Nanobody swaps against ribosomal RNA small subunit methyltransferase E

The target is ribosomal RNA small subunit methyltransferase E from Thermodesulfobacteriota.

Target sequence: MYSVSTRSLMRRFFTPQITFTHSSADLPRDVAHHISTVLRLRTDDRIVLCDGRGGCAECRIDEISPKRCRVTRLRHWLEQETALPVTLIQGLPHSDKLDLILQKTTELGVQQVRPVRCQRCQYPIAPAKAARKLERWQKIVTEAARQSERSWLPEVAALCSFEEALQHCDADVKLVLWEQADQPLQRVLPEISPDRVAVVVGPEGGLAQEEVALAVEHGFVAVGLGPRILRTETAGMALMAILQYQYGDLNRIPREQIVSE

Starting nanobody, numbered sequentially along the chain: EVQLVESGGGLVQPGGSLRLSCAASGFTFSSYAMHWVRQAPGKGLEWIGRISKRGFTDYAPSLKSLVTISRDNSKNTLYLQMNSLRAEDTATYYCVRGGRGYGRRILDHWGQGTTVTVSS

Predicted structure:
Amino acid sequence: MYSVSTRSLMRRFFTPQITFTHSSADLPRDVAHHISTVLRLRTDDRIVLCDGRGGCAECRIDEISPKRCRVTRLRHWLEQETALPVTLIQGLPHSDKLDLILQKTTELGVQQVRPVRCQRCQYPIAPAKAARKLERWQKIVTEAARQSERSWLPEVAALCSFEEALQHCDADVKLVLWEQADQPLQRVLPEISPDRVAVVVGPEGGLAQEEVALAVEHGFVAVGLGPRILRTETAGMALMAILQYQYGDLNRIPREQIVSE
Amino acid sequence: EVQLVESGGGLVQPGGSLRLSCAASGFTFSSYAMHWVRQAPGKGLEWIGRISKRGFTDYAPSLKSLVTISRDNSKNTLYLQMNSLRAEDTATYYCVRGGRGYGRRILDHWGQGTTVTVSS
Repeated sequence: MYSVSTRSLMRRFFTPQITFTHSSADLPRDVAHHISTVLRLRTDDRIVLCDGRGGCAECRIDEISPKRCRVTRLRHWLEQETALPVTLIQGLPHSDKLDLILQKTTELGVQQVRPVRCQRCQYPIAPAKAARKLERWQKIVTEAARQSERSWLPEVAALCSFEEALQHCDADVKLVLWEQADQPLQRVLPEISPDRVAVVVGPEGGLAQEEVALAVEHGFVAVGLGPRILRTETAGMALMAILQYQYGDLNRIPREQIVSE
Repeated sequence: EVQLVESGGGLVQPGGSLRLSCAASGFTFSSYAMHWVRQAPGKGLEWIGRISKRGFTDYAPSLKSLVTISRDNSKNTLYLQMNSLRAEDTATYYCVRGGRGYGRRILDHWGQGTTVTVSS
């Protein structure tokens, strides 16, 4: 049995395009620059490379400069995702709020965030800009995953319509947060942990009644979250925390490095 | 105790199809998520995909249209269907048991592997 500490001793980097043809590899330039210039790591220092799918390798730095980092793989292993698989279907908010949602739900264990166009969205994205926005959003998620030391990289899905997101949703518990809902979350959460949960949260202006009705037609259950009005970013984060506490890894005892008895 | 035995490997022509099986014993198969992982000669591990207890699947993006993972809980068997095989699919394929929720992060219940060779 082997317990790997994620704290302090070795820094983690995502390198999803790296393949090792042998025991050594050159890292992407942006990773090399970060290691050499920002973190100031040196030859013989050790790092962990992660592929974003639970694959991890402990590597030793053989050569390092601002433009190049060459490493030798010492060992590798596969880690599991401990968080409950949750998809957040997020009505597209102002860009500052979406950035915060991406960062914080990644820390809380989200598996996928899908921004969607809703009736009351106030900040539309032109189709010509959609691909570049997606790239930027994935960068935010990748940095948040690195900082929170996740081994499985969450995904930001391409922006789509609200109806398309509902039609393509694949989950065994589906929830839509709505301020006018007449039942609390606790009433609808199953005793037996689901394999996958999807949650809809509206933009700043909320969801229209016909949007909630459409979600219900697709198997979503409308639920409320307490008596106060929550901002859209607050609602998503809170629900993520509740789900990960109930079914995921936030309900774990945070006793680090205690070897299993 | 826990055993995972892969079968169905062998030599296949490019463009062909192959179905791998993994027979599981020594644990309650239906209570665990399962993974397929491969390792090409001289390369590192490559995750192919997983299937949840209830049948939800996730795949590596580069393989999503080429592979299908299924399970038969009544036979304690995990399957990997591979289509349109190419030389780069030559590898040893491993069946791996997923962990139960709160547990070890490192997955350490692996089969011995079955070898697939795609001859071009």

All structures and binding changes here come from computer predictions, with nothing measured in the lab.

Mutant 1. Q: What does R104D in CDR3 do to the starting nanobody? A: Predicted binding is reduced. R104 has a backbone hydrogen bond with target Q80, and the mutant cannot be placed reliably, so the contacts do not explain the cost of reversing this charge. The start remains the parent sequence, the best design so far and the base for the next swap.

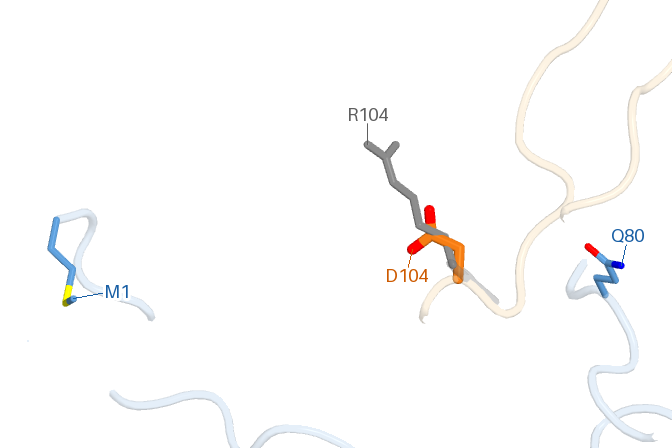
R104D beside target M1 and Q80, with the old side chain gray, the new one orange and target residues blue. Throughout, dashed lines are the polar contacts of just the one model drawn; the text counts only contacts that most of the models share.

Mutant 2. Q: How do R54S in CDR2 and I106L in CDR3 fare together? A: The pair is predicted to destabilize the complex and is dropped. R54 forms a salt bridge with target D172, while I106 rests against target W77. Serine gives up the charge and leucine branches differently, but with the mutant's position uncertain, neither can be singled out.

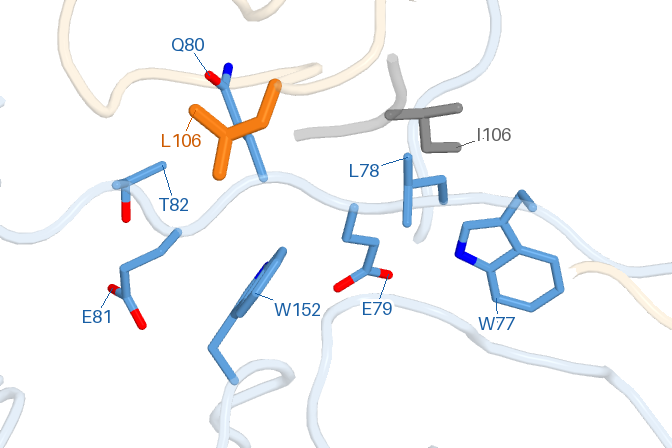
I106L overlaid on the parent's pose, near target W77, L78, E79 and W152.

Mutant 3. Q: What about R50M in CDR2 with G103D in CDR3? A: These swaps are predicted to be harmful and are not kept. R50 only grazes target E81, Q111 and W152, as G103 does target Q80 and R252. Such light contacts offer little explanation, and the mutant has no dependable pose.

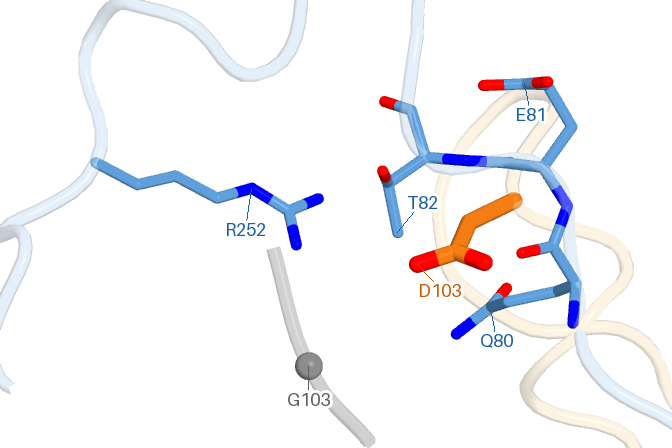
G103D superimposed on the parent complex, with target Q80, E81, T82 and R252.

Mutant 4. Q: What happens with G101T in CDR3? A: Predicted binding falls, so glycine stays. G101 has a backbone hydrogen bond with target R252, and no clear binding arrangement emerges with threonine. A branched side chain may crowd the loop or restrict a bend that glycine allows.

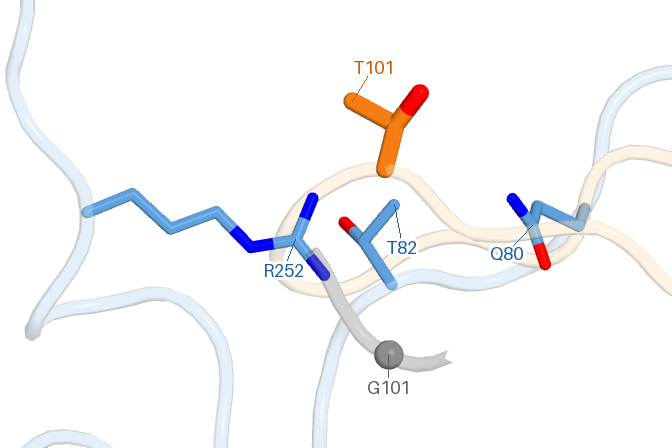
G101T laid onto the parent's pose, beside target Q80, T82 and R252.

Mutant 5. Q: How does R100D in CDR3 compare with the parent sequence? A: Predicted binding is improved, and the swap is carried forward. Neither residue touches the target consistently, although binder K53 in CDR2 gains packing and a backbone hydrogen bond with target D195. The effect seems indirect: a less positive CDR3 may sit more comfortably near target R252 and R255.

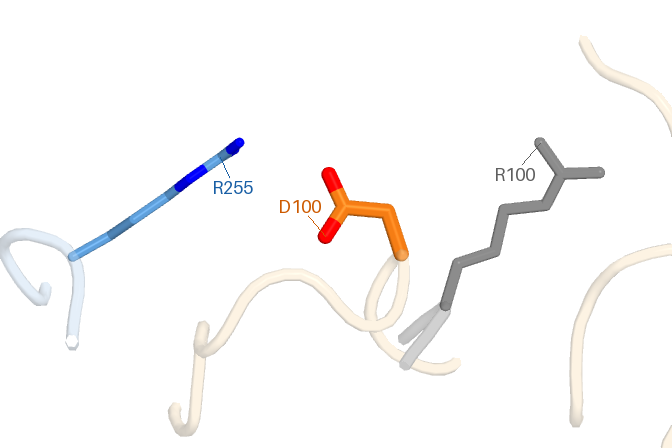
R100D shown with target R255.

Mutant 6. Q: What comes of G55A in CDR2 plus Y102K, R105F and L107W in CDR3? A: Predicted binding is sharply reduced, and all four are discarded. In the parent sequence, G55 brushes target D195 and Y102 lies against target R255. R105 and L107 pair their backbones with target Q80 and L78, respectively. Bulky rings might disturb that pairing, but the mutant's placement is unresolved and no swap is isolated.

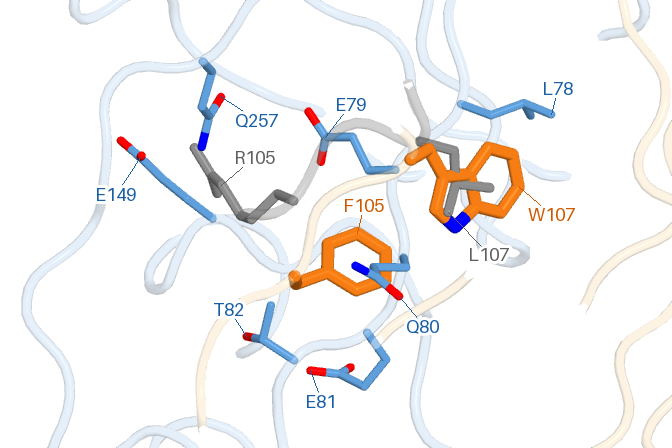
R105F and L107W overlaid on the parent's pose, near target L78, E79, Q80, E149 and Q257.

Mutant 7. Q: What is the effect of F56Y in CDR2? A: It is predicted to destabilize the complex greatly and is left behind. F56 nestles against target D170, A171, D172, D195 and R196, whereas the tyrosine version finds no convincing fit. The only addition is a hydroxyl, which may lack room or a well-placed partner even in this polar patch.

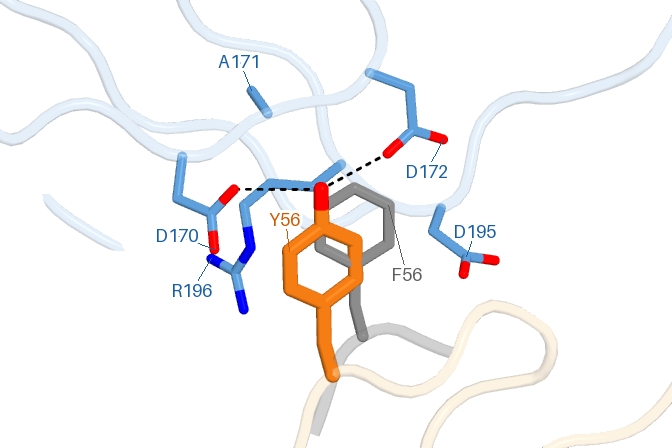
F56Y among target D170, A171, D172, D195 and R196.

Mutant 8. Q: How does CDR3 respond to G101E and R105E? A: The combination is predicted to be very harmful, so the parent sequence stands. G101 bonds to target R252, and R105 lies along target E79 while hydrogen bonding to the backbone of target E149. The mutant gives no trustworthy structure, but repulsion from target E79 and the loss of a flexible glycine are both plausible costs.

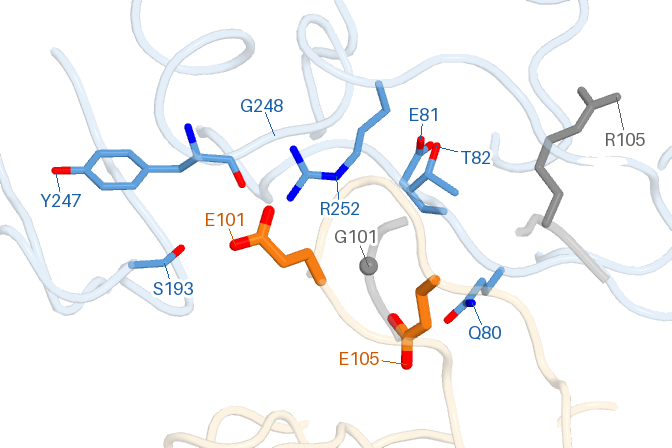
R105E and G101E superimposed on the parent complex, with target Q80, E81, T82, Y247 and R252.

Mutant 9. Q: What if F56R in CDR2 is paired with R104D in CDR3? A: Together they are predicted to stabilize the complex, and both join D100 in the parent sequence. R56 trades ring packing for salt bridges with target D170 and D172, despite the nearby positive charge of target R196. Binder S52 and K53 lose some contact with target D195. D104 keeps the backbone bond to target Q80, forms a salt bridge with target R255 and leans on target Q257. Both new charges thus find partners. R104D alone reduces predicted binding in the starting nanobody, so its value apparently depends on context, perhaps D100 or R56.

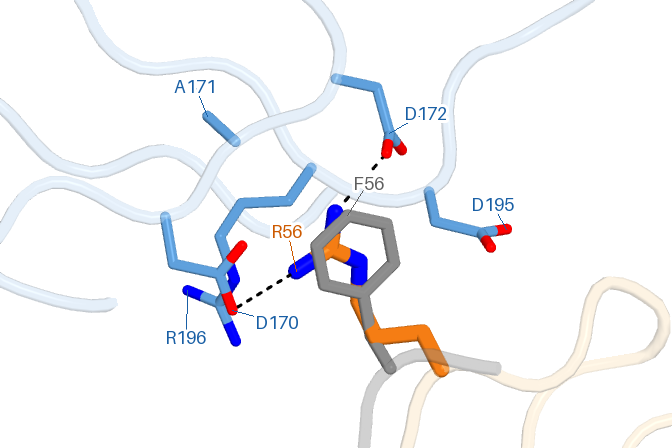
F56R beside target D170, A171, D172, D195 and R196.

Mutant 10. Q: Where does S52G in CDR2 leave the design? A: Predicted binding is reduced, and serine stays. S52 hydrogen bonds to target D195, which glycine hardly reaches. Binder K53 and R54 pick up backbone bonds to that aspartate, but these apparently fail to compensate in this background.

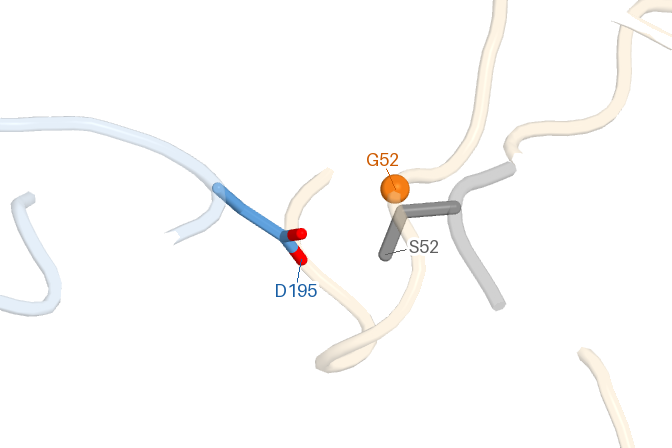
S52G next to target D195.

Mutant 11. Q: What does D104Q in CDR3 do? A: The swap is predicted to be harmful and is set aside. Glutamine preserves the backbone bond to target Q80 but loses the salt bridge with target R255 and the packing against target Q257. Binder R105 and I106 also lose their backbone bonds to Q257. In this parent sequence, aspartate seems to help hold the target's C-terminal stretch against CDR3.

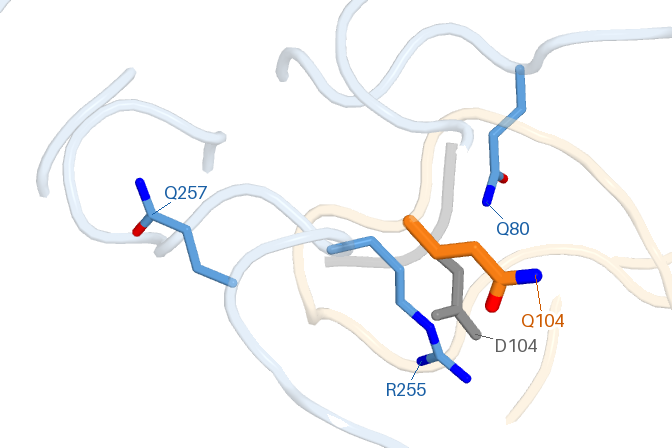
D104Q with target Q80, R255 and Q257.

Mutant 12. Q: How does G98K in CDR3 fare? A: Predicted binding drops steeply, so G98 is retained. The glycine only skims target Q80, and the lysine mutant cannot be positioned with confidence. A long, charged side chain at the base of the loop may clash or alter its shape.

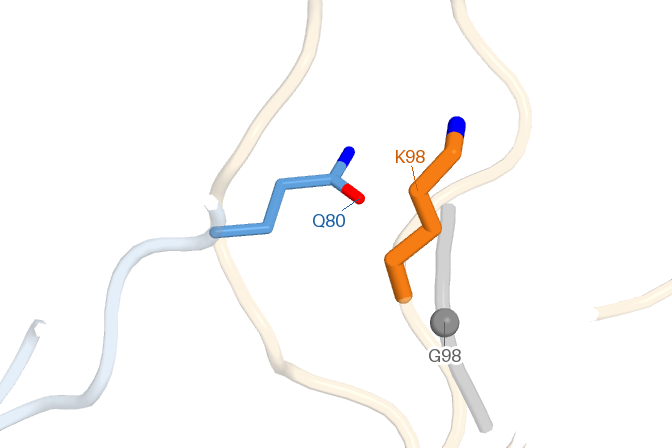
G98K laid onto the parent's pose, near target Q80.

Mutant 13. Q: What about R54K in CDR2 with G99S, R105K and I106P in CDR3? A: The set is predicted to be strongly destabilizing and is not adopted. R54 bonds to the backbone of target S193, G99 bonds to target Q80, and R105 forms a salt bridge with target E79. I106 touches target W77 and V259 and has a backbone bond with target Q257. Proline restricts the backbone and lacks an amide hydrogen, making it a suspect, but four swaps and an uncertain pose leave the cause open.

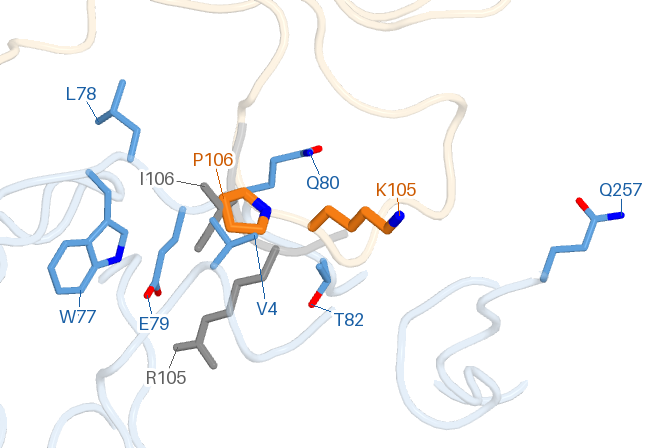
R105K and I106P near target V4, W77, E79, Q80 and Q257.

Mutant 14. Q: What results from A33D in CDR1, S52G and R56F in CDR2, and G103R in CDR3? A: The group is predicted to be helpful, and all four enter the parent sequence. Where G103 makes only glancing contact, R103 lies against target R252 and pairs its backbone with target R255. F56 exchanges the arginine's salt bridges for packing across target D170, A171 and D172. G52 loses serine's bond to target D195, but binder K53, R54 and F56 gain backbone bonds to it, and R54 regains its salt bridge with target D172. D33 brings a like charge near target D195, where alanine has no steady contact. No single swap can take the credit, and some may be passengers or costs.

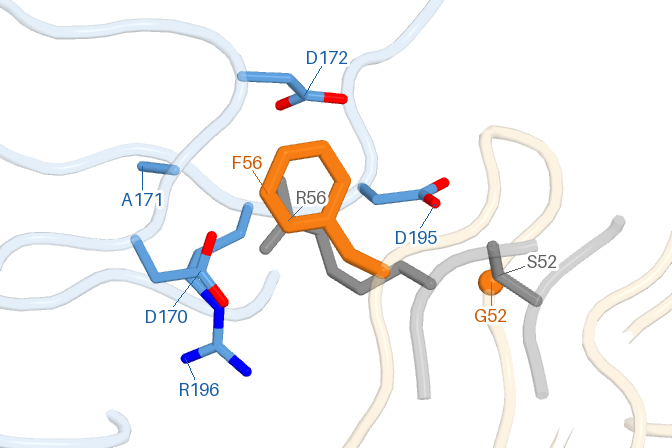
R56F and S52G among target D170, A171, D172, D195 and R196.

Mutant 15. Q: How do G99R and R105M in CDR3 compare with the parent sequence? A: Predicted binding is greatly reduced, and neither is kept. G99 and R105 both have backbone bonds with target Q80. No reliable pose emerges, but methionine cannot reproduce the salt bridge with target E79, and arginine may be too large for binder position 99.

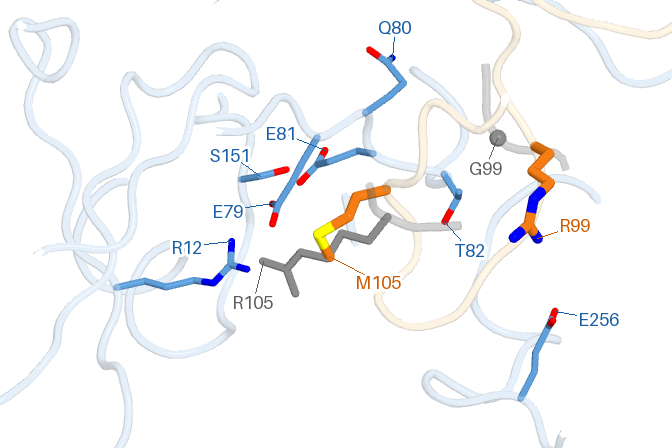
R105M and G99R with target R12, E79, Q80, S151 and E256.

Mutant 16. Q: What happens with R103F in CDR3? A: It is predicted to destabilize the complex severely, so arginine stays. Phenylalanine keeps the contacts with target R252 and R255 and adds packing against target T82 and P254. However, binder Y102 loses its contact with T82, and binder R105 and I106 lose their backbone bonds to target Q257. The ring may gain local contact at the expense of the rest of the loop.

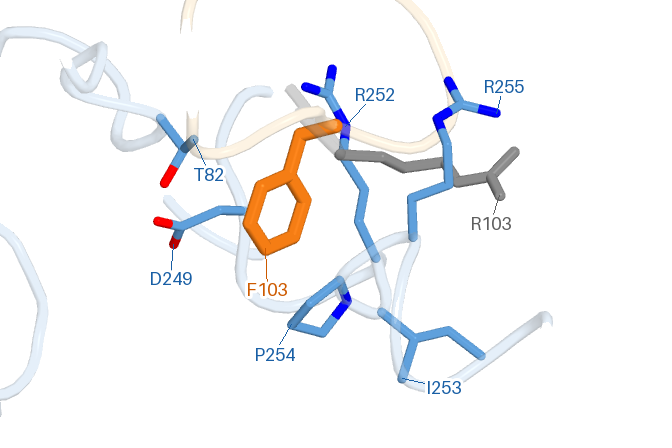
R103F beside target T82, D249, R252, P254 and R255.

Mutant 17. Q: What is the effect of R54L in CDR2? A: Predicted binding is essentially unchanged, and the parent sequence keeps R54. Leucine loses the salt bridge with target D172 but still touches target P194 and D195 and retains the backbone bond to D195. Binder Y102 and R105 gain contacts with target D249 and S151, respectively. This salt bridge appears dispensable.

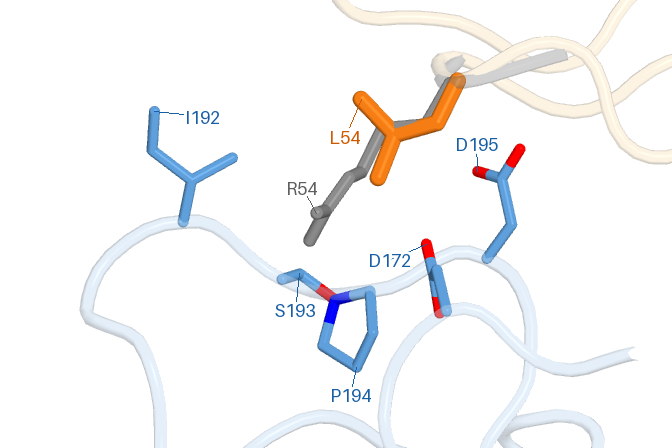
R54L near target D172, I192, S193, P194 and D195.

The best design overall is mutant 14, which differs from the start by A33D, S52G, R100D, G103R and R104D. Its predicted binding is greatly improved over the start, and its modelled interface is moderately confident.

Final sequence: EVQLVESGGGLVQPGGSLRLSCAASGFTFSSYDMHWVRQAPGKGLEWIGRIGKRGFTDYAPSLKSLVTISRDNSKNTLYLQMNSLRAEDTATYYCVRGGDGYRDRILDHWGQGTTVTVSS

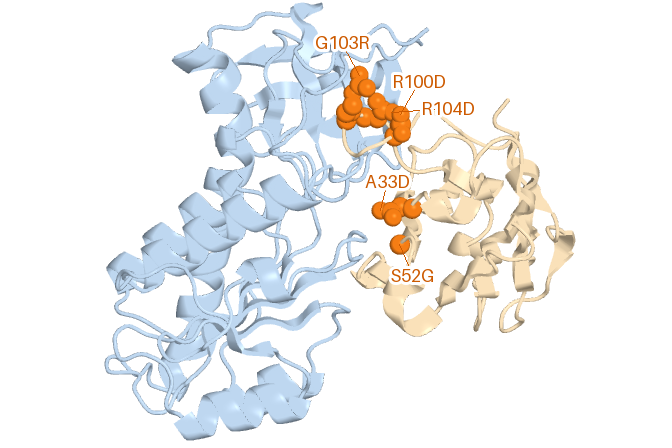
The final complex, with the target pale blue, the binder pale orange and side chains that differ from the start as orange spheres.

So what does this target want from a binder? The predictions favor a CDR3 that pairs its backbone with target L78 and Q80 while holding the stretch from target R252 to Q257. On the binder, that means arginine at 103, aspartate at 104 facing target R255 (in designs that also carry D100), and arginine at 105 facing target E79. Hydrophobic I106 and L107 cover target W77 and L78, helped by the binder's framework residues V37, L45 and W110. Positions 105 to 107 change only alongside other swaps, so their individual preferences are less certain.

In CDR2, the predictions favor backbone hydrogen bonds to target D195. Binder position 54 accepts arginine or leucine, and position 56 can meet target D170 and D172 with phenylalanine packing or arginine salt bridges. Glycine at 52 is favored only as part of a combination.

The swaps that the predictions argue against are tyrosine at binder position 56, phenylalanine at 103, glutamine at 104, and larger residues in place of G98, G101 and possibly G99. Matching charges are predicted to help in some places, but preserving the loops' backbone contacts seems at least as important.